# A nanobody against Na(+)-translocating NADH-quinone reductase subunit F

The nanobody covers a surface of strands, helix and adjoining loops, where methionines, leucines and phenylalanines lie among charged side chains. This surface belongs to subunit F of the Na(+)-translocating NADH-quinone reductase from Bacteroidota, possibly shown here as a single domain. Every structure and binding effect below is computed, not measured.

Target: MNIVGRELEADGFEFMAVNSKPKKNPQFMCLKEKKLHFIVVRNVVYPKNPRAYDTVFMKKMKENAEKFEARAYYAGVGLSNATDQKLPVSLNEDYVVDYDGLIEV

Starting nanobody: QVQLVESGGGLVQPGGSLRLSCAASRSLAGYPYVGWYRQAPGKERESVASHFSNGETIYADSVKGRFTISRDNAKNTVYLQMNSLKPEDTAVYYCTTISANDFDPSWGQGTQVTVSS

Numbering is sequential along each chain, not an antibody scheme. Mutations are always in the binder. Each variant is built on and compared with the baseline, the best design so far.

## Variant 1

Q: In CDR3, A100 grazes target A17 and N19, and N101 grazes target N19 and K24. What do A100→L and N101→D do?

A: Predicted binding is about the same, so the baseline stays. L100 lies against target A17, V18, N19 and M29, and D101 forms a salt bridge with target K21. Burying or ordering these groups may cost as much as the contacts return.

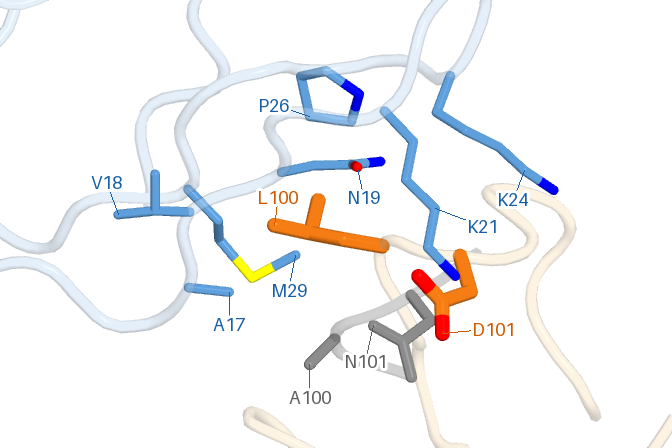
A100→L and N101→D near target N19, K21 and M29, with old side chains gray, new ones orange and target residues blue. Dashes in these pictures mark polar contacts in a single prediction; some don't hold up in repeat predictions, and the text doesn't count them.

## Variant 2

Q: P32 in CDR1 rests on target M16, A17 and M29, and P105 in CDR3 on target F68. How do P32→Y and P105→R fare?

A: The variant is predicted to bind worse, and cannot be placed reliably. Either larger side chain may crowd the interface.

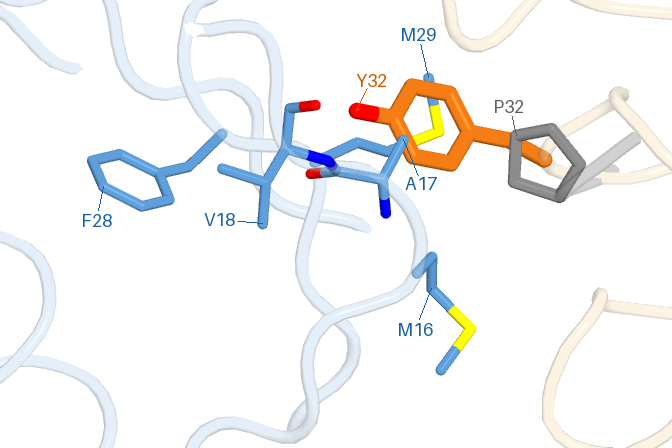
P32→Y, laid onto the baseline pose, near target M16, A17 and M29.

## Variant 3

Q: Y33 and P105 touch target F68, N54 hydrogen-bonds to target E14, and N101 brushes target N19 and K24. What follows from Y33→R, N54→Q, N101→Y and P105→M?

A: Predicted binding is weaker. With no dependable model of the complex, the cause remains open.

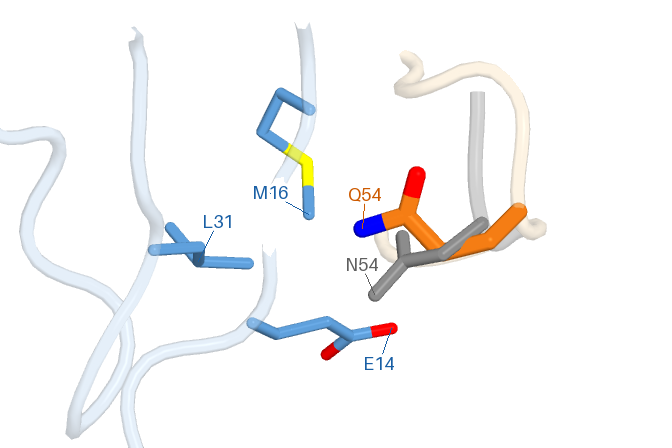
N54→Q beside target E14, M16 and L31.

## Variant 4

Q: The rings of Y33 and P105 both lean on target F68. What happens with Y33→H and P105→G?

A: This is a far better predicted binder and becomes the baseline. The nanobody shifts: H33 meets target M29, G105 hardly reaches F68, and binder Y37 moves its hydrogen bond from the backbone of target K67 to that of F68. The smaller residues may together let the binder settle more favorably.

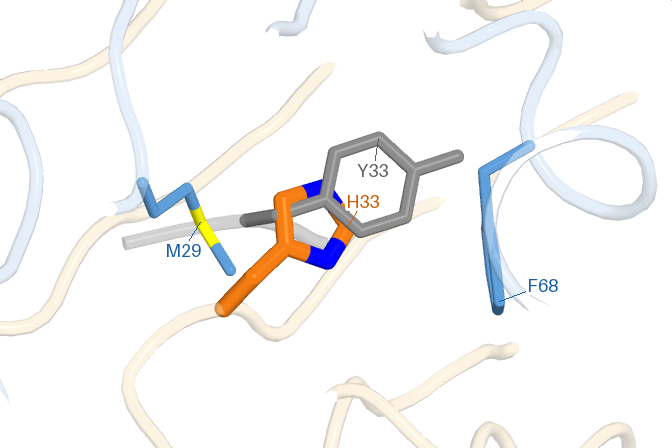
Y33→H with target M29 and F68.

## Variant 5

Q: I58 in CDR2 contacts target L31, while N101 skims target K24 and Q27. What about I58→A and N101→P?

A: It is predicted to bind worse. The pose moves, A58 meets target K34, and binder H33 and F52 both leave target M29. That lost hydrophobic cover may outweigh P101's new backbone hydrogen bond to target N19.

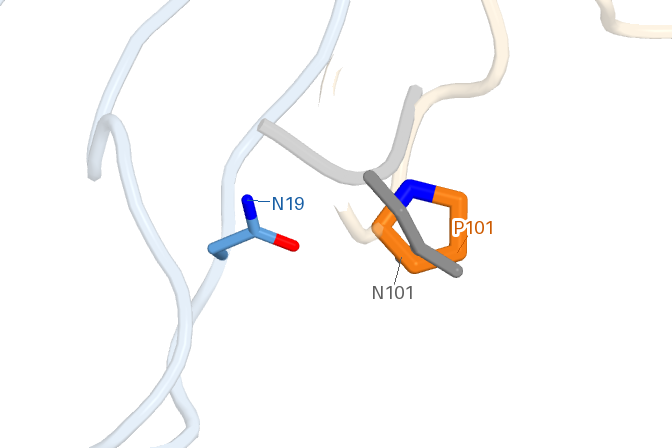
N101→P near target N19, with the baseline binder laid onto the variant's pose.

## Variant 6

Q: S53 grazes target M16 and A17, I98 covers target M29 and F68, D102 lies along target F57 and M61, and F103 sits against target Q27, F28, M29 and F38. What do S53→N, I98→T, D102→E and F103→V bring?

A: Predicted binding is far weaker, and no trustworthy arrangement emerges. Shrinking two central hydrophobic side chains is a plausible cause.

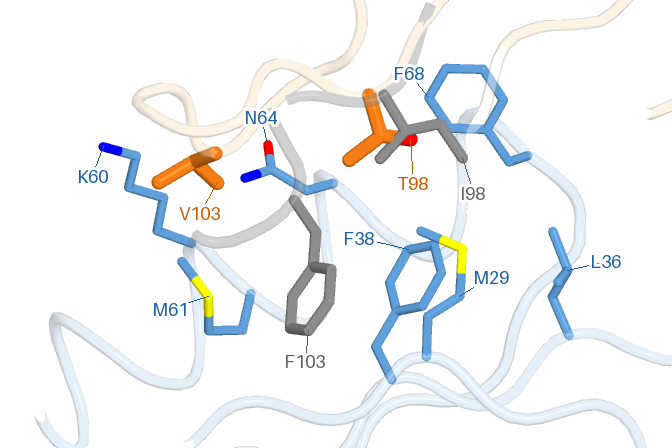
F103→V and I98→T, laid onto the baseline pose, near target M29, F38 and F68.

## Variant 7

Q: T96 and I98 press on target F68, I98 also meets target M29, and T97 and G105 only brush F68. How do T96→S, T97→S, I98→S and G105→Y fare?

A: The result is a far poorer predicted binder whose placement is uncertain. The serines probably strip nonpolar surface from around F68, and tyrosine may not fit at 105.

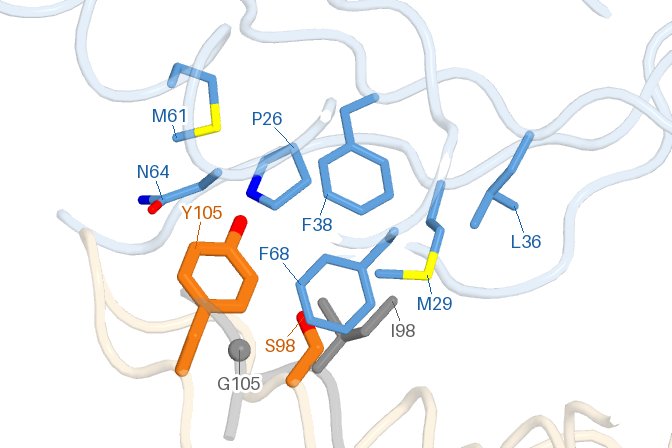
G105→Y and I98→S near target M29, F38 and F68.

## Variant 8

Q: F103 lies against target Q27, F28, M29 and F38. S53 has only slight contact with target M16 and A17, D104 with target N64 and K67, and G105 with target F68. What comes of S53→N, F103→L, D104→E and G105→H?

A: The variant is predicted to bind far worse, with no reliable docking. Losing the ring at 103 or adding bulk at 105 could be responsible.

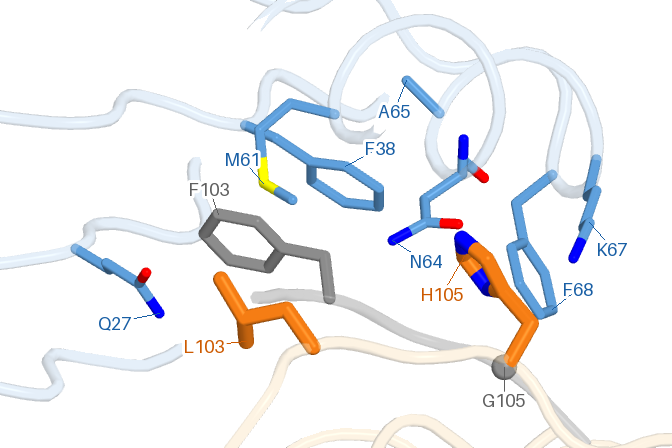
F103→L and G105→H, laid onto the baseline pose, near target F38, M61 and F68.

## Variant 9

Q: Y31 has no lasting target contact, and E56 touches target M16 close to the like charge of target E14. What do Y31→F and E56→R do?

A: Predicted binding is stronger, and both mutations enter the baseline. R56 forms a salt bridge with E14 and still touches M16, while F31 stays clear of the target. Turning repulsion into attraction is the likely reason, though neither mutation is tried alone.

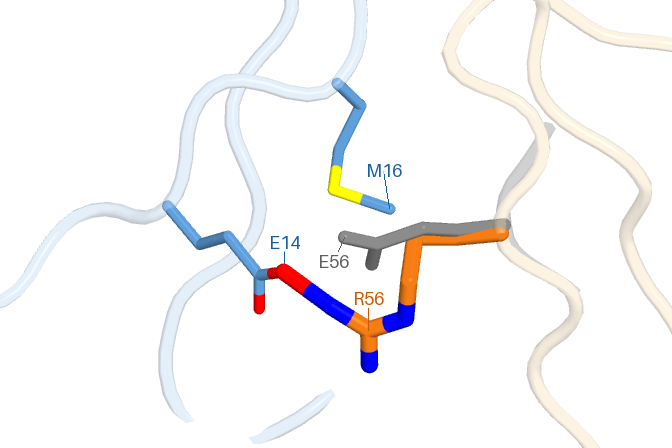
E56→R beside target E14 and M16.

## Variant 10

Q: P32 rests on target A17 and M29, and T96 on target F68. What follows from P32→I and T96→S?

A: This is a far poorer predicted binder. I32 keeps the same partners, but S96 scarcely reaches F68, and binder D102 loses its salt bridge with target K60. The missing methyl at 96 or extra bulk at 32 may unsettle the fit.

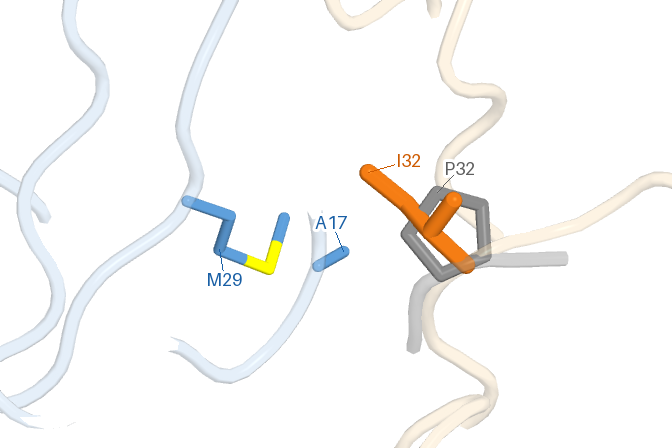
P32→I with target A17 and M29.

## Variant 11

Q: R56 pairs with target E14 and touches M16, and F103 nestles against target Q27, F28, M29 and F38. What about R56→K and F103→I?

A: It is predicted to bind far worse. K56 keeps the salt bridge but leaves M16, and I103 moves to target F57, K60 and M61 in the helix. Vacating the phenylalanine's site is probably the larger cost.

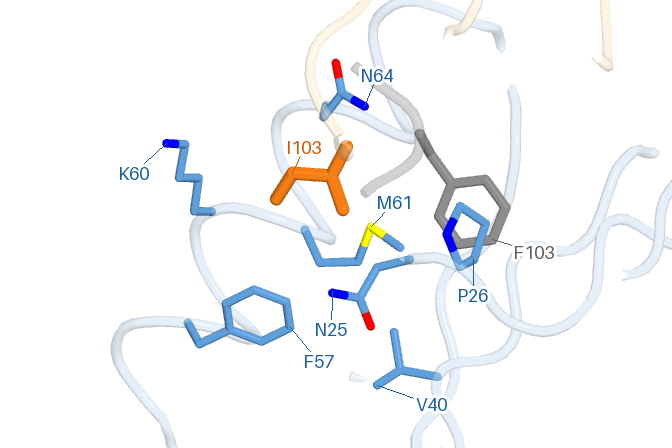
F103→I near target F57, K60, M61 and N64.

## Variant 12

Q: I98 covers target M29, F38 and F68, and F103 shares the first two. How do I98→M and F103→L fare?

A: Predicted binding is far weaker. M98 keeps the same partners, whereas L103 retains F38 but trades target Q27, F28 and M29 for P26, M61, N64 and A65. Leucine seems unable to stand in for the flat ring, though methionine's flexibility may also cost something.

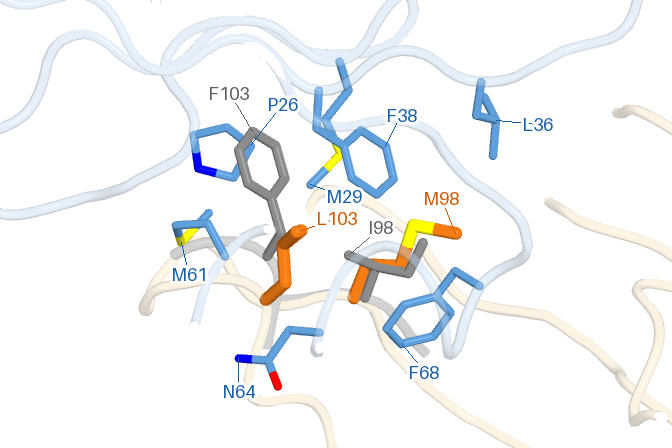
F103→L and I98→M near target M29, F38, M61 and F68.

## Variant 13

Q: S53 lightly touches target M16 and A17, and F103 spans target Q27, F28, M29 and F38. What happens with S53→T and F103→I?

A: The variant is a poorer predicted binder. T53 just grazes M16, I103 holds only F38 of the original partners, and binder N54 loses its backbone hydrogen bond with M16. Again, an aliphatic side chain apparently cannot fill the ring's site.

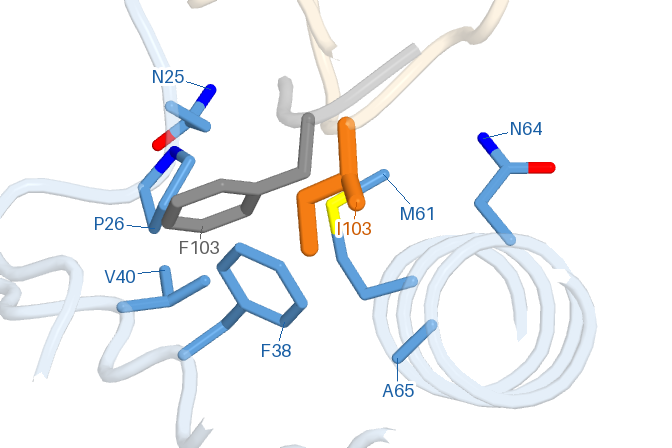
F103→I near target P26, F38, M61 and N64.

## Variant 14

Q: P32 touches target A17 and M29, I58 touches target L31, T97 grazes target F68, and A100 makes a backbone hydrogen bond to target N19. What do P32→A, I58→V, T97→V and A100→N bring?

A: The variant is predicted to bind better and becomes the baseline. A32 keeps M29, V58 keeps L31, V97 still grazes F68, and N100 adds close contact with N19. Binder W107 gains a hydrogen bond to the backbone of target K67. Several small adjustments may add up, and none can be credited alone.

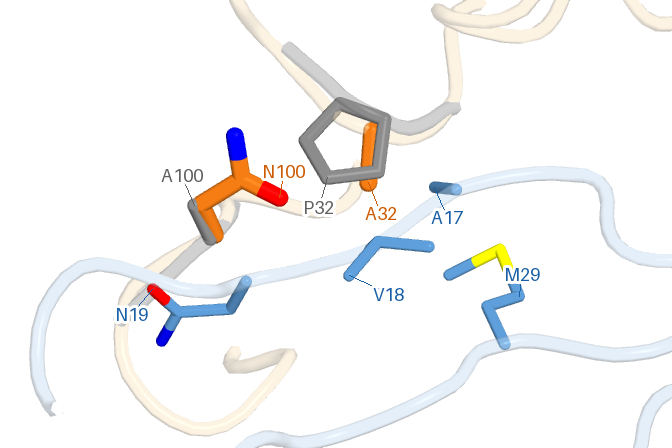
A100→N and P32→A near target A17, N19 and M29.

## Variant 15

Q: A32 and I98 share target M29, I98 also covers target F68, S53 skims target M16 and A17, and G105 skims target K67 and F68. What comes of A32→S, S53→D, I98→S and G105→P?

A: Predicted binding is far weaker, and the complex cannot be modelled with confidence. Polar groups probably suit the hydrophobic patch around M29 poorly.

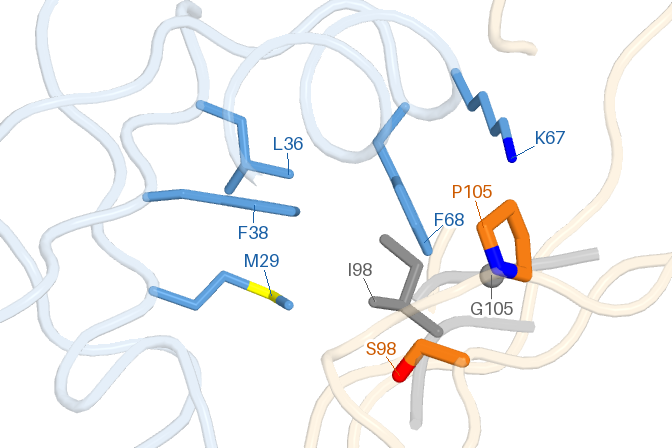
I98→S and G105→P near target M29, K67 and F68.

## Variant 16

Q: V97 brushes target F68, and N100 lies against target N19, hydrogen-bonding to it through the backbone. What do V97→T and N100→L do?

A: This is a poorer predicted binder. L100 adds target A17, V18 and P26, but binder D102 loses target Q27, F57 and M61. A rearranged CDR3 may cancel leucine's extra contacts, which bring no gain in variant 1 either, and the change at 97 may also contribute.

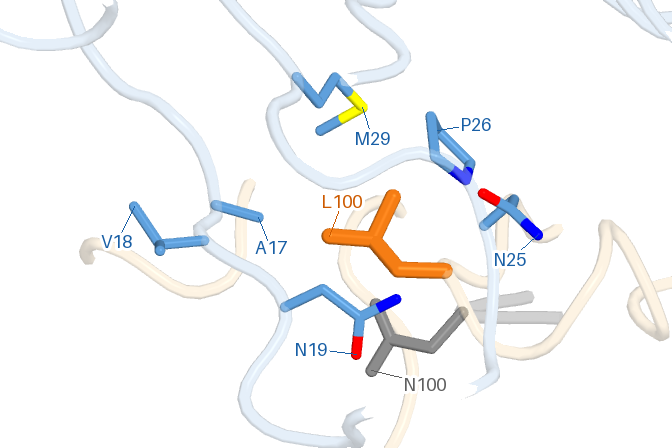
N100→L near target A17, V18, N19 and P26.

## Variant 17

Q: F52 covers target M16, M29 and L36, D104 forms a salt bridge with target K67, and V97 and G105 graze target F68. How do F52→Y, V97→W, D104→Y and G105→Y fare?

A: It is predicted to bind far worse, without a credible binding position. Three new aromatic side chains may overcrowd CDR3, and Y52 could push a hydroxyl into nonpolar surroundings.

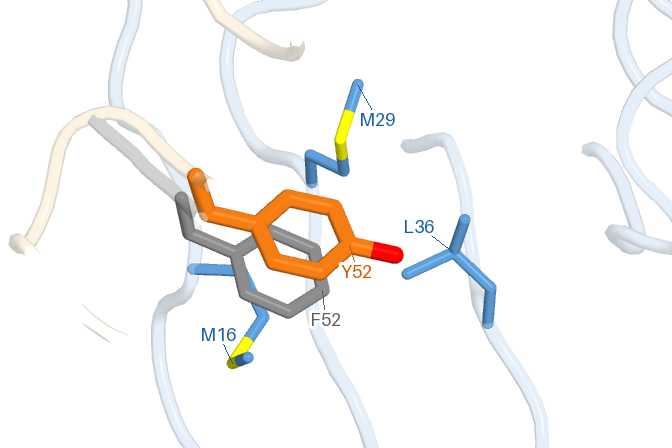
F52→Y with target M16, M29 and L36.

## What this target wants

The best design is variant 14, which carries the mutations of variants 4 and 9. It has a confidently modelled interface and is predicted to bind far better than the start.

Final nanobody: QVQLVESGGGLVQPGGSLRLSCAASRSLAGFAHVGWYRQAPGKERESVASHFSNGRTVYADSVKGRFTISRDNAKNTVYLQMNSLKPEDTAVYYCTVISNNDFDGSWGQGTQVTVSS

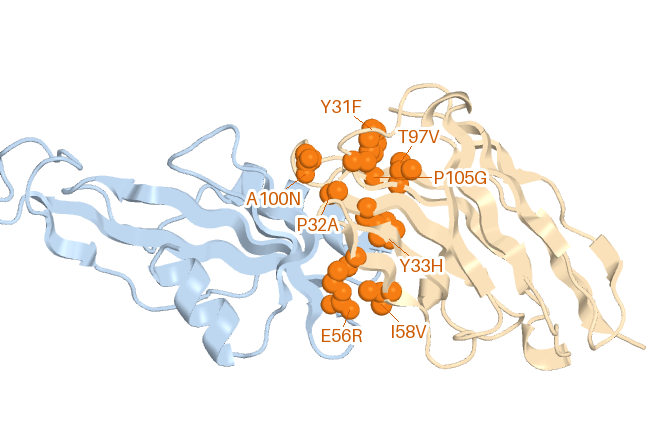
The final complex, with the target pale blue, the binder pale orange and side chains that differ from the start as orange spheres.

The predictions favor hydrophobic cover of target M16, M29, F38 and F68, supplied by binder F52, I98 and the aromatic ring of F103. Binder Y37, T96 and W107 complete the contact with F68. Compact residues are favored nearby: alanine at 32, histidine at 33 and glycine at 105.

Around the rim, they favor complementary charge, with binder R56 facing target E14, D102 facing K60 and D104 facing K67, along with polar N100 beside target N19.

They argue against an acid at 56, aliphatic replacements at 103, small polar residues at 98 and bulk at 105. Every variant combines mutations, so these preferences are inferences, and extra contacts alone do not ensure stronger predicted binding.